Q: What are the two sequences?

A: The target, a HIT family protein from Streptomyces griseoluteus: MTEPEIISSPEPDCRFCDVRKDHELLGLALVRVLVPQRPHISPRDGGHLLVVPRRHVRDRSRLTPAEVLGLEYASLVAALGLTQTLGTEWFNYQENGNWSVENADAHMHLHVYGRARRAVTQPYGEALRFPTRSELPKWEPPKLSEHEVTALRQALERGCLNPDLTELRAAMNALAP

The starting design, a 76-residue minibinder: MSLLEQAAEAQKKAAAKMSPEDRERLYSLVRQYQEQFKKFRASGGDDREAQRKGREIAREIQKLDKELADILFLLV

Predicted structure:
Amino acid sequence: MTEPEIISSPEPDCRFCDVRKDHELLGLALVRVLVPQRPHISPRDGGHLLVVPRRHVRDRSRLTPAEVLGLEYASLVAALGLTQTLGTEWFNYQENGNWSVENADAHMHLHVYGRARRAVTQPYGEALRFPTRSELPKWEPPKLSEHEVTALRQALERGCLNPDLTELRAAMNALAP
Amino acid sequence: MSLLEQAAEAQKKAAAKMSPEDRERLYSLVRQYQEQFKKFRASGGDDREAQRKGREIAREIQKLDKELADILFLLV
């Protein structure tokens, strides 16, 4: 005698699909700007933000044209926010897709890494050294302070309407469904 | 100032330069947009119908004032 068993396969728990409110600094229609739970770059070294599409997509080849422009737009807004809050003038923009080994659960995210002139751990003018997968559990640069997060939220909201972004914003909005 | 506060300022500026008829139409459209925006955000961004309706309303608002519509398109 066999009882039928109901097998429930819940959606994979994706921290970028279901973003905690305290991690989301800016929520736009197509993309979000997040403070990383485990930053790679300290505020002193220039800061670190994430830009993620709302839709669960594995990499940039799967983005719609509107999402491509949205990602670029939000990355520039993120950079402006880091400049206003931390004084950071230069940035690396990076996806670390190949170390996302579980492709079915991958949700792409773009790193916006600030490069501060007075950086101590990641010297200005040098290549960034990222933690290896084995180093990542112990890689804990200091996070943004509560004051810095508050200021950054405000700077990001102001940056959305920066005049230098007018054409990109218009193009993004024209392509969105 | 938040995007919602910026939208409120843009609405006030737009309304000040409109005819009474256009101003009433703007206010009606903004109320309709707010309804869809609330639904969209309450769903965590999953309510695609609210998103679609909100964007349709924002396109109507765009015919009256581009600056306000630009902000509203960022939100749905």

Q: Where do they meet?

A: Binder helix 1 lies against the target's helical Glu157, Cys160 and Leu161, and helix 2 reaches target Gly27 and Arg54. Helix 3 meets target Ala176, while helix 4 touches target Ala29, Tyr73, Leu161, Arg169 and Asn173. Structures and outcomes alike are computed, by comparing modelled interfaces, rather than measured.

Q: What do Q51I, F73M and V76W do to the binder?

A: Predicted binding is greatly reduced. Binder Phe73 in helix 4 originally rests on target Asn173, while Gln51 in helix 3 and the terminal Val76 graze target Ala29. The variant has no reliable placement, so the cause is unresolved.

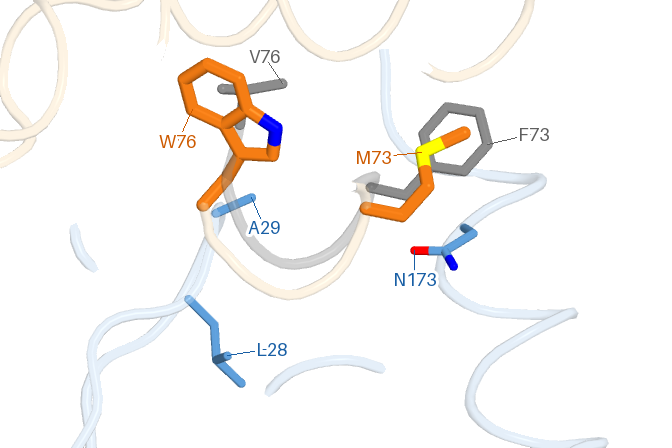
V76W and F73M near target Leu28, Ala29 and Asn173, with old side chains gray, new ones orange and target residues blue. Here and below, any dashes link polar atoms that lie close in one sampled model; the text counts only contacts that most of the models share.

Q: And S2H, R41N and L74Y?

A: Computed binding goes down sharply, and the model cannot settle on a pose. In the baseline, binder Ser2 skims target Glu157, Arg41 hydrogen-bonds to target Gly27's backbone, and Leu74 nestles against target Tyr73 and Arg169. Tyrosine may be too bulky there, though it is not tested alone.

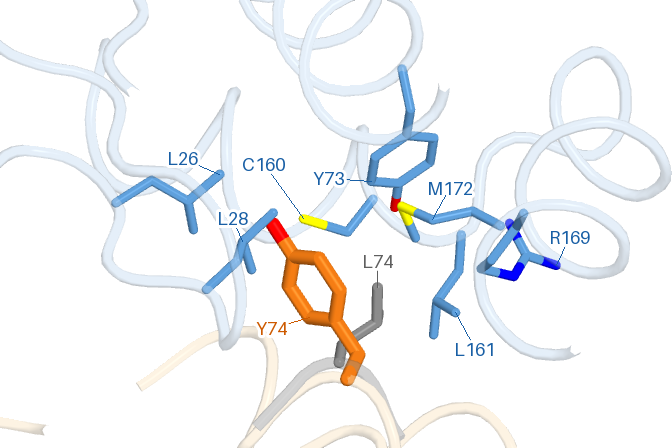
L74Y laid onto the earlier pose, among target Leu28, Tyr73, Leu161 and Arg169.

Q: What about M1I, R59P and L74I?

A: This variant is far less likely to bind, by the model, again without a dependable pose. Binder Met1 and Arg59 start with only marginal contacts. Proline could disrupt helix 3, and isoleucine, branching near the backbone, may fit less well than Leu74.

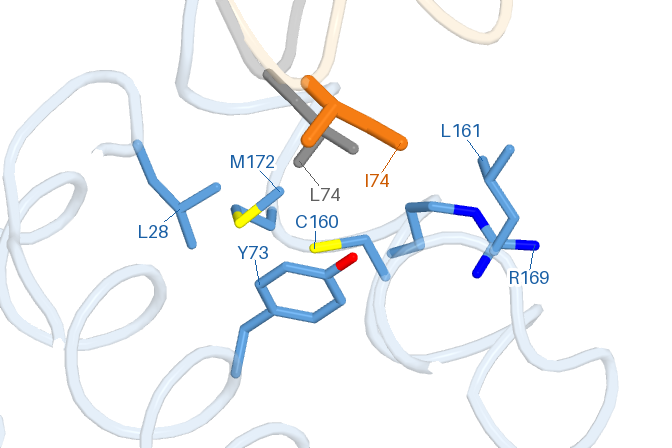
L74I among target Leu28, Tyr73, Leu161 and Arg169.

Q: How do Q51E, R55Q and F73M fare?

A: They come out far behind in the prediction, with no trustworthy arrangement to inspect. Binder Arg55 loses the long side chain that lies on target Ala176, and helix 3 becomes more negative. Either could matter, as could replacing the binder's Phe73.

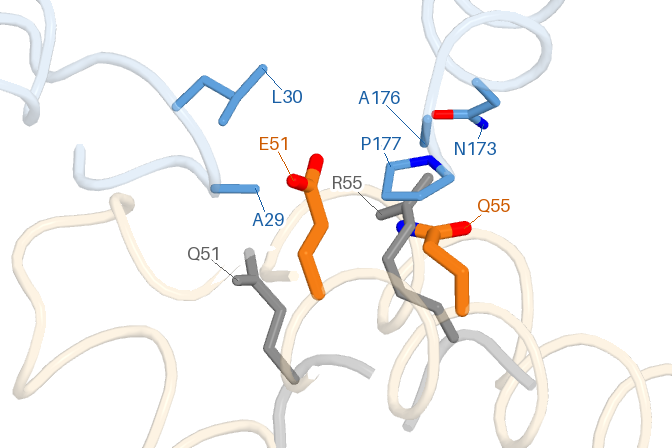
R55Q and Q51E near target Ala29, Ala176 and Pro177.

Q: What happens with S43G, E67Q and F73L?

A: Predicted binding is improved, and this becomes the baseline. Binder Leu73 leans on target Asn173 as phenylalanine does, so a ring seems unnecessary. Positions 43 in helix 2 and 67 in helix 4 make no lasting contact before or after, leaving the gain unexplained.

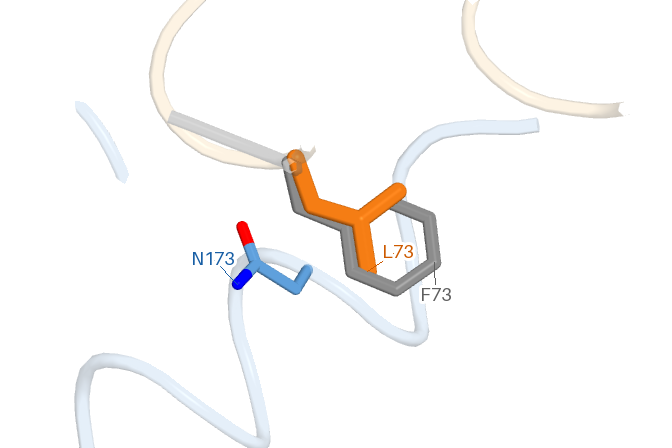
F73L beside target Asn173.

Q: Next, L3G, Q6T and R41H?

A: These are expected to reduce affinity. In helix 1, glycine gives up Leu3's packing on target Glu157 and Cys160. Binder Thr6 hydrogen-bonds to that glutamate but lacks glutamine's contact with target Leu161. Binder His41 drops the bond to target Gly27, and Leu73 slips off target Asn173. Lost nonpolar contact plausibly contributes.

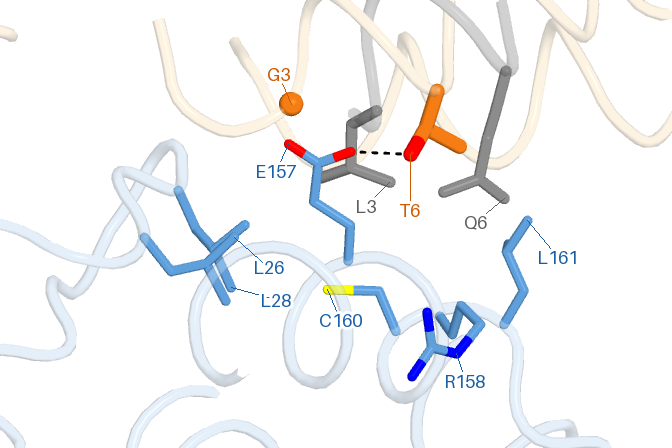
Q6T and L3G near target Glu157, Cys160 and Leu161.

Q: What of D47N and D70E?

A: Computed binding goes up, and both edits are kept. In helix 4, Asp70 only brushes target Asn173, whereas glutamate, one carbon longer, lies against target Arg169 and forms a salt bridge with it. That reach is the likely reason, although D47N, in a loop without stable target contact, may also contribute.

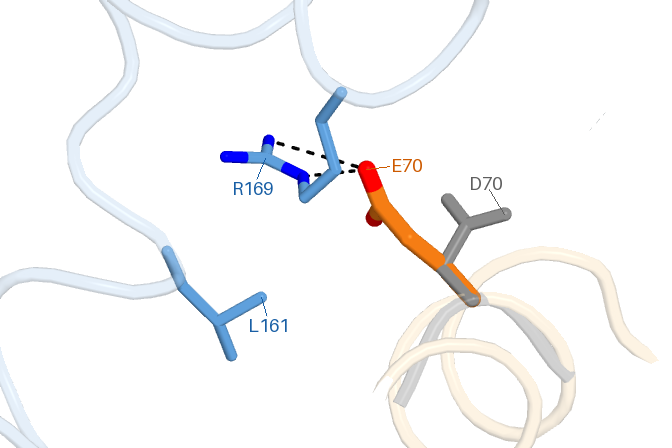
D70E with target Leu161 and Arg169.

Q: And F40V, G44E and V76F?

A: The design falls far behind in the prediction. Valine loses the packing of helix 2's Phe40 on target Arg54, and glutamate loses the backbone hydrogen bond from the loop's Gly44 to target Arg32. That loop may need glycine's flexibility. Binder Phe76 remains peripheral. Binder Gln51 and Arg55 also lose backbone partners on the target, though Arg59 gains one.

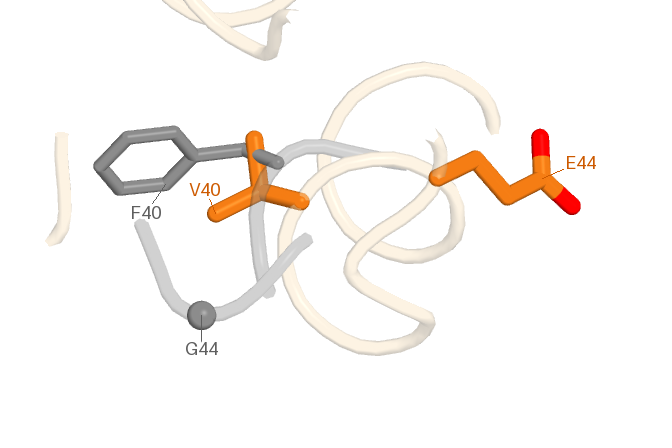
G44E and F40V, with the old binder laid onto the new pose and no target residue close enough to draw.

Q: What follows from F40Y, I71L and L74V?

A: A large reduction in affinity is expected. Binder Tyr40 trades packing on target Arg54 for a hydrogen bond to target Ala29's backbone. Binder Leu71 preserves the contact with target Leu161. Binder Val74 keeps its backbone bond to target Ala29 and its contact with Arg169, but no longer reaches target Tyr73, suggesting it is too short.

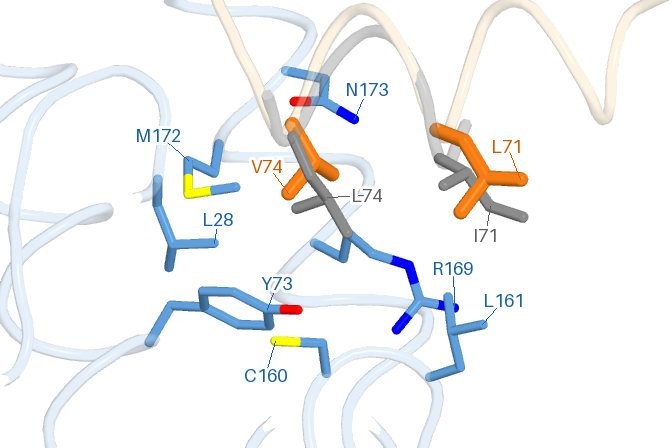
L74V and I71L near target Tyr73, Leu161 and Arg169.

Q: How about R59H and L75A?

A: Predicted binding drops steeply. Binder Arg59 hydrogen-bonds to the backbone of target Ala176 and Pro177, and the shorter histidine holds neither. Position 75, ending helix 4, has only glancing contacts either way, but binder Leu73 loses its packing on target Asn173. Arginine's lost reach is a plausible cause.

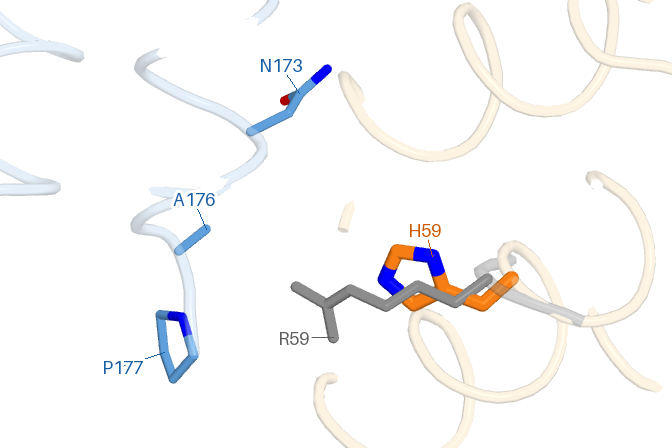
R59H near target Asn173, Ala176 and Pro177.

Q: What do R55E, E70D and L75F bring?

A: Binding is much less likely, by the model, and the pose shifts. Binder Glu55 touches target Pro177 but cannot donate arginine's hydrogen bonds to the backbone of target Asn173 and Pro177. Binder Asp70 forfeits the salt bridge to target Arg169, while Phe75 only skims the surface. Binder Gln6 and Arg59 lose hydrogen bonds too, so the damage is probably shared.

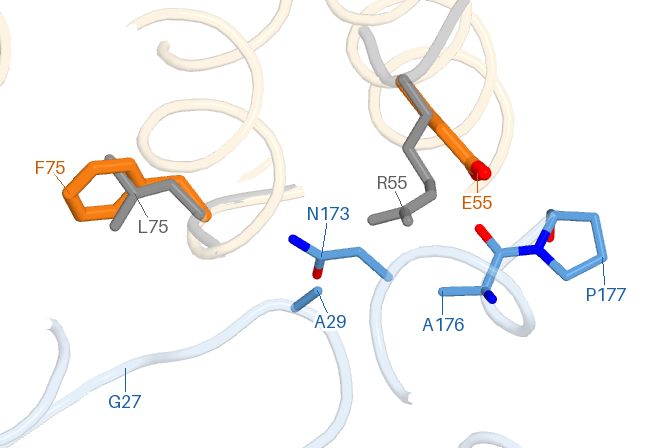
R55E and L75F near target Ala29, Asn173, Ala176 and Pro177.

Q: And S2T, Q6E and L75I?

A: The variant comes out ahead in the prediction and becomes the baseline. Binder Glu6 stays on target Leu161 but lacks glutamine's hydrogen bond to target Glu157's backbone, so that bond appears dispensable. Binder Thr2 and Ile75 touch as lightly as their predecessors, and Arg55 gains packing on target Pro177. The contacts single out no edit.

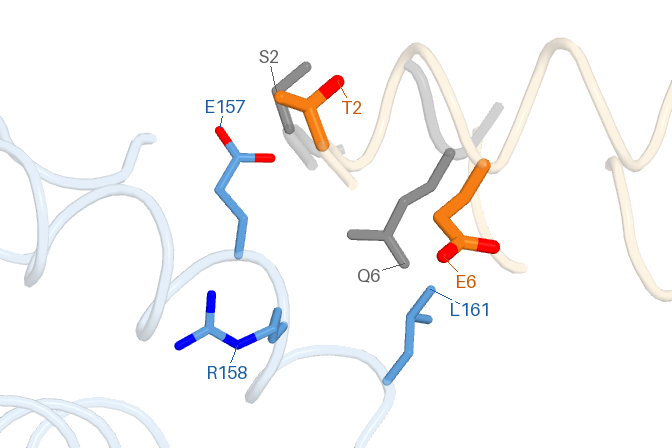
Q6E and S2T near target Glu157, Arg158 and Leu161.

Q: What about E6D and I71L?

A: Computed binding goes down. Binder Asp6 still meets target Leu161, and Leu71 sits against it more fully than isoleucine does. However, binder Glu70 no longer packs on target Arg169, which may outweigh that gain.

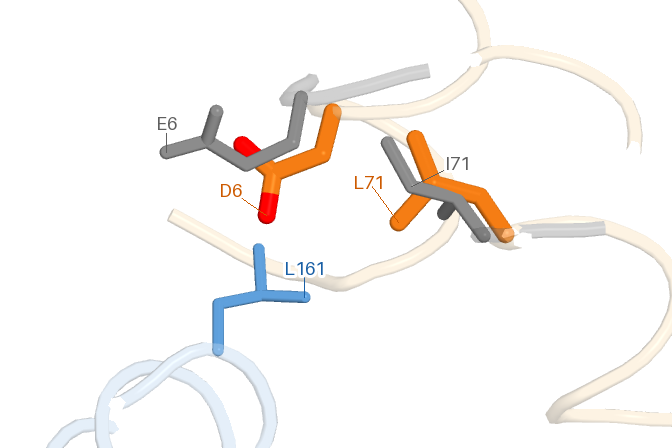
E6D and I71L around target Leu161.

Q: How do D46N, E56S and V76M fare?

A: They are expected to enhance affinity and are carried forward. In the binder's loop, Asp46's salt bridge with target Arg32 gives way to Asn46's hydrogen bonds with Arg32 and target Cys17's backbone. An amide can both donate and accept, which may suit this spot. Binder Ser56 in helix 3 makes no stable contact, Met76 still grazes target Ala29, and Arg41 loses its bond to target Gly27.

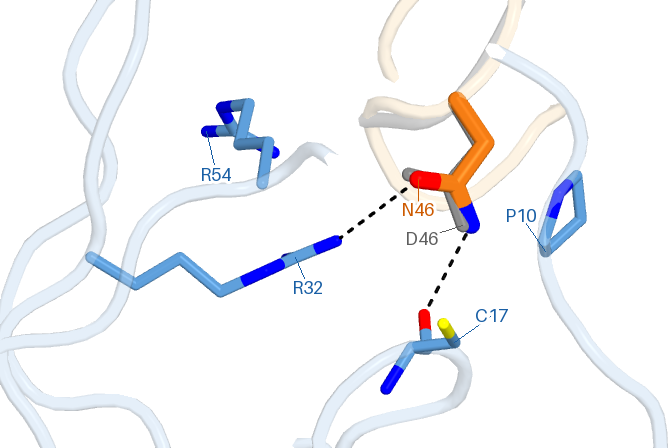
D46N near target Pro10, Cys17, Arg32 and Arg54.

Q: And L3M, G45P and R55N?

A: Predicted binding is reduced by a wide margin. Binder Met3 retains most of leucine's contacts. Proline, lacking a backbone NH, loses Gly45's hydrogen bond to target Arg54, and neighboring Gly44 and Asn46 lose bonds too. Binder Asn55 scarcely reaches target Ala176 and Pro177, where arginine both packs and hydrogen-bonds. Both the loop and helix 3 probably suffer.

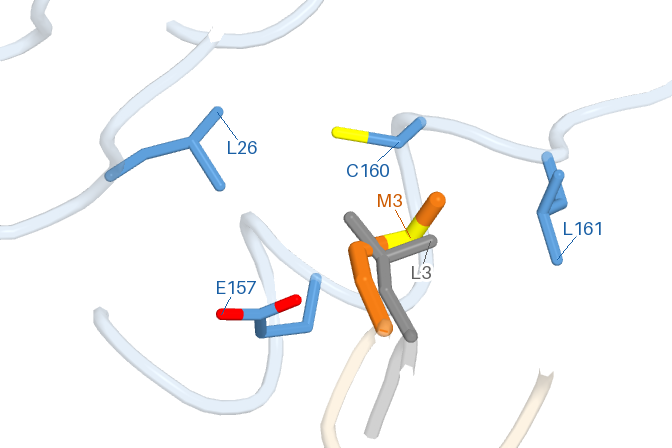
L3M near target Leu26, Glu157, Cys160 and Leu161.

Q: Which design is best overall?

A: The baseline completed by D46N, E56S and V76M, which also carries S2T, Q6E, S43G, D47N, E67Q, D70E, F73L and L75I. It is far ahead of the start in the prediction, with a confidently modelled interface.

Its sequence: MTLLEEAAEAQKKAAAKMSPEDRERLYSLVRQYQEQFKKFRAGGGNNREAQRKGRSIAREIQKLDKQLAEILLLIM

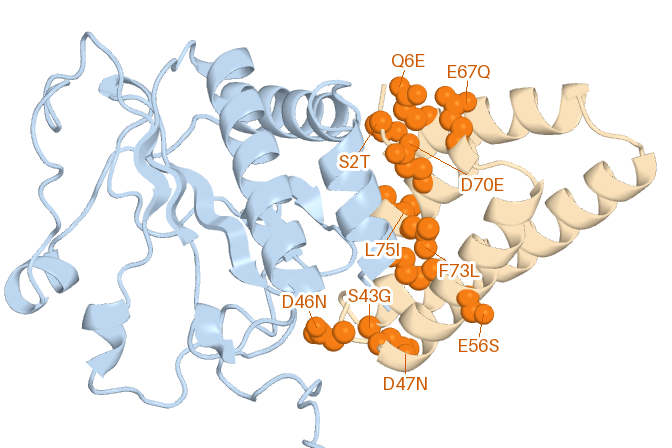
The final complex, with the target pale blue, the binder pale orange and side chains that differ from the start as orange spheres.

Q: What does this target want from a binder?

A: Edits come in groups, so individual preferences are inferred. The predictions favor nonpolar contact at binder Leu3, against target Cys160 and Leu161, and at Leu74, against target Leu28, Tyr73 and Arg169. They favor Phe40 on target Arg54, and a loop of Gly44, Gly45 and Asn46 hydrogen-bonding to target Arg32, Arg54 and Cys17. Long charged side chains suit the rest: binder Arg55 and Arg59 reach the target backbone around Asn173 and Ala176, and Glu70 pairs with target Arg169.

The predictions disfavor shortening those charged side chains, replacing the two loop glycines, stripping position 3 of its side chain, introducing proline at 45 or 59, and swapping Leu74 for an aromatic or beta-branched residue.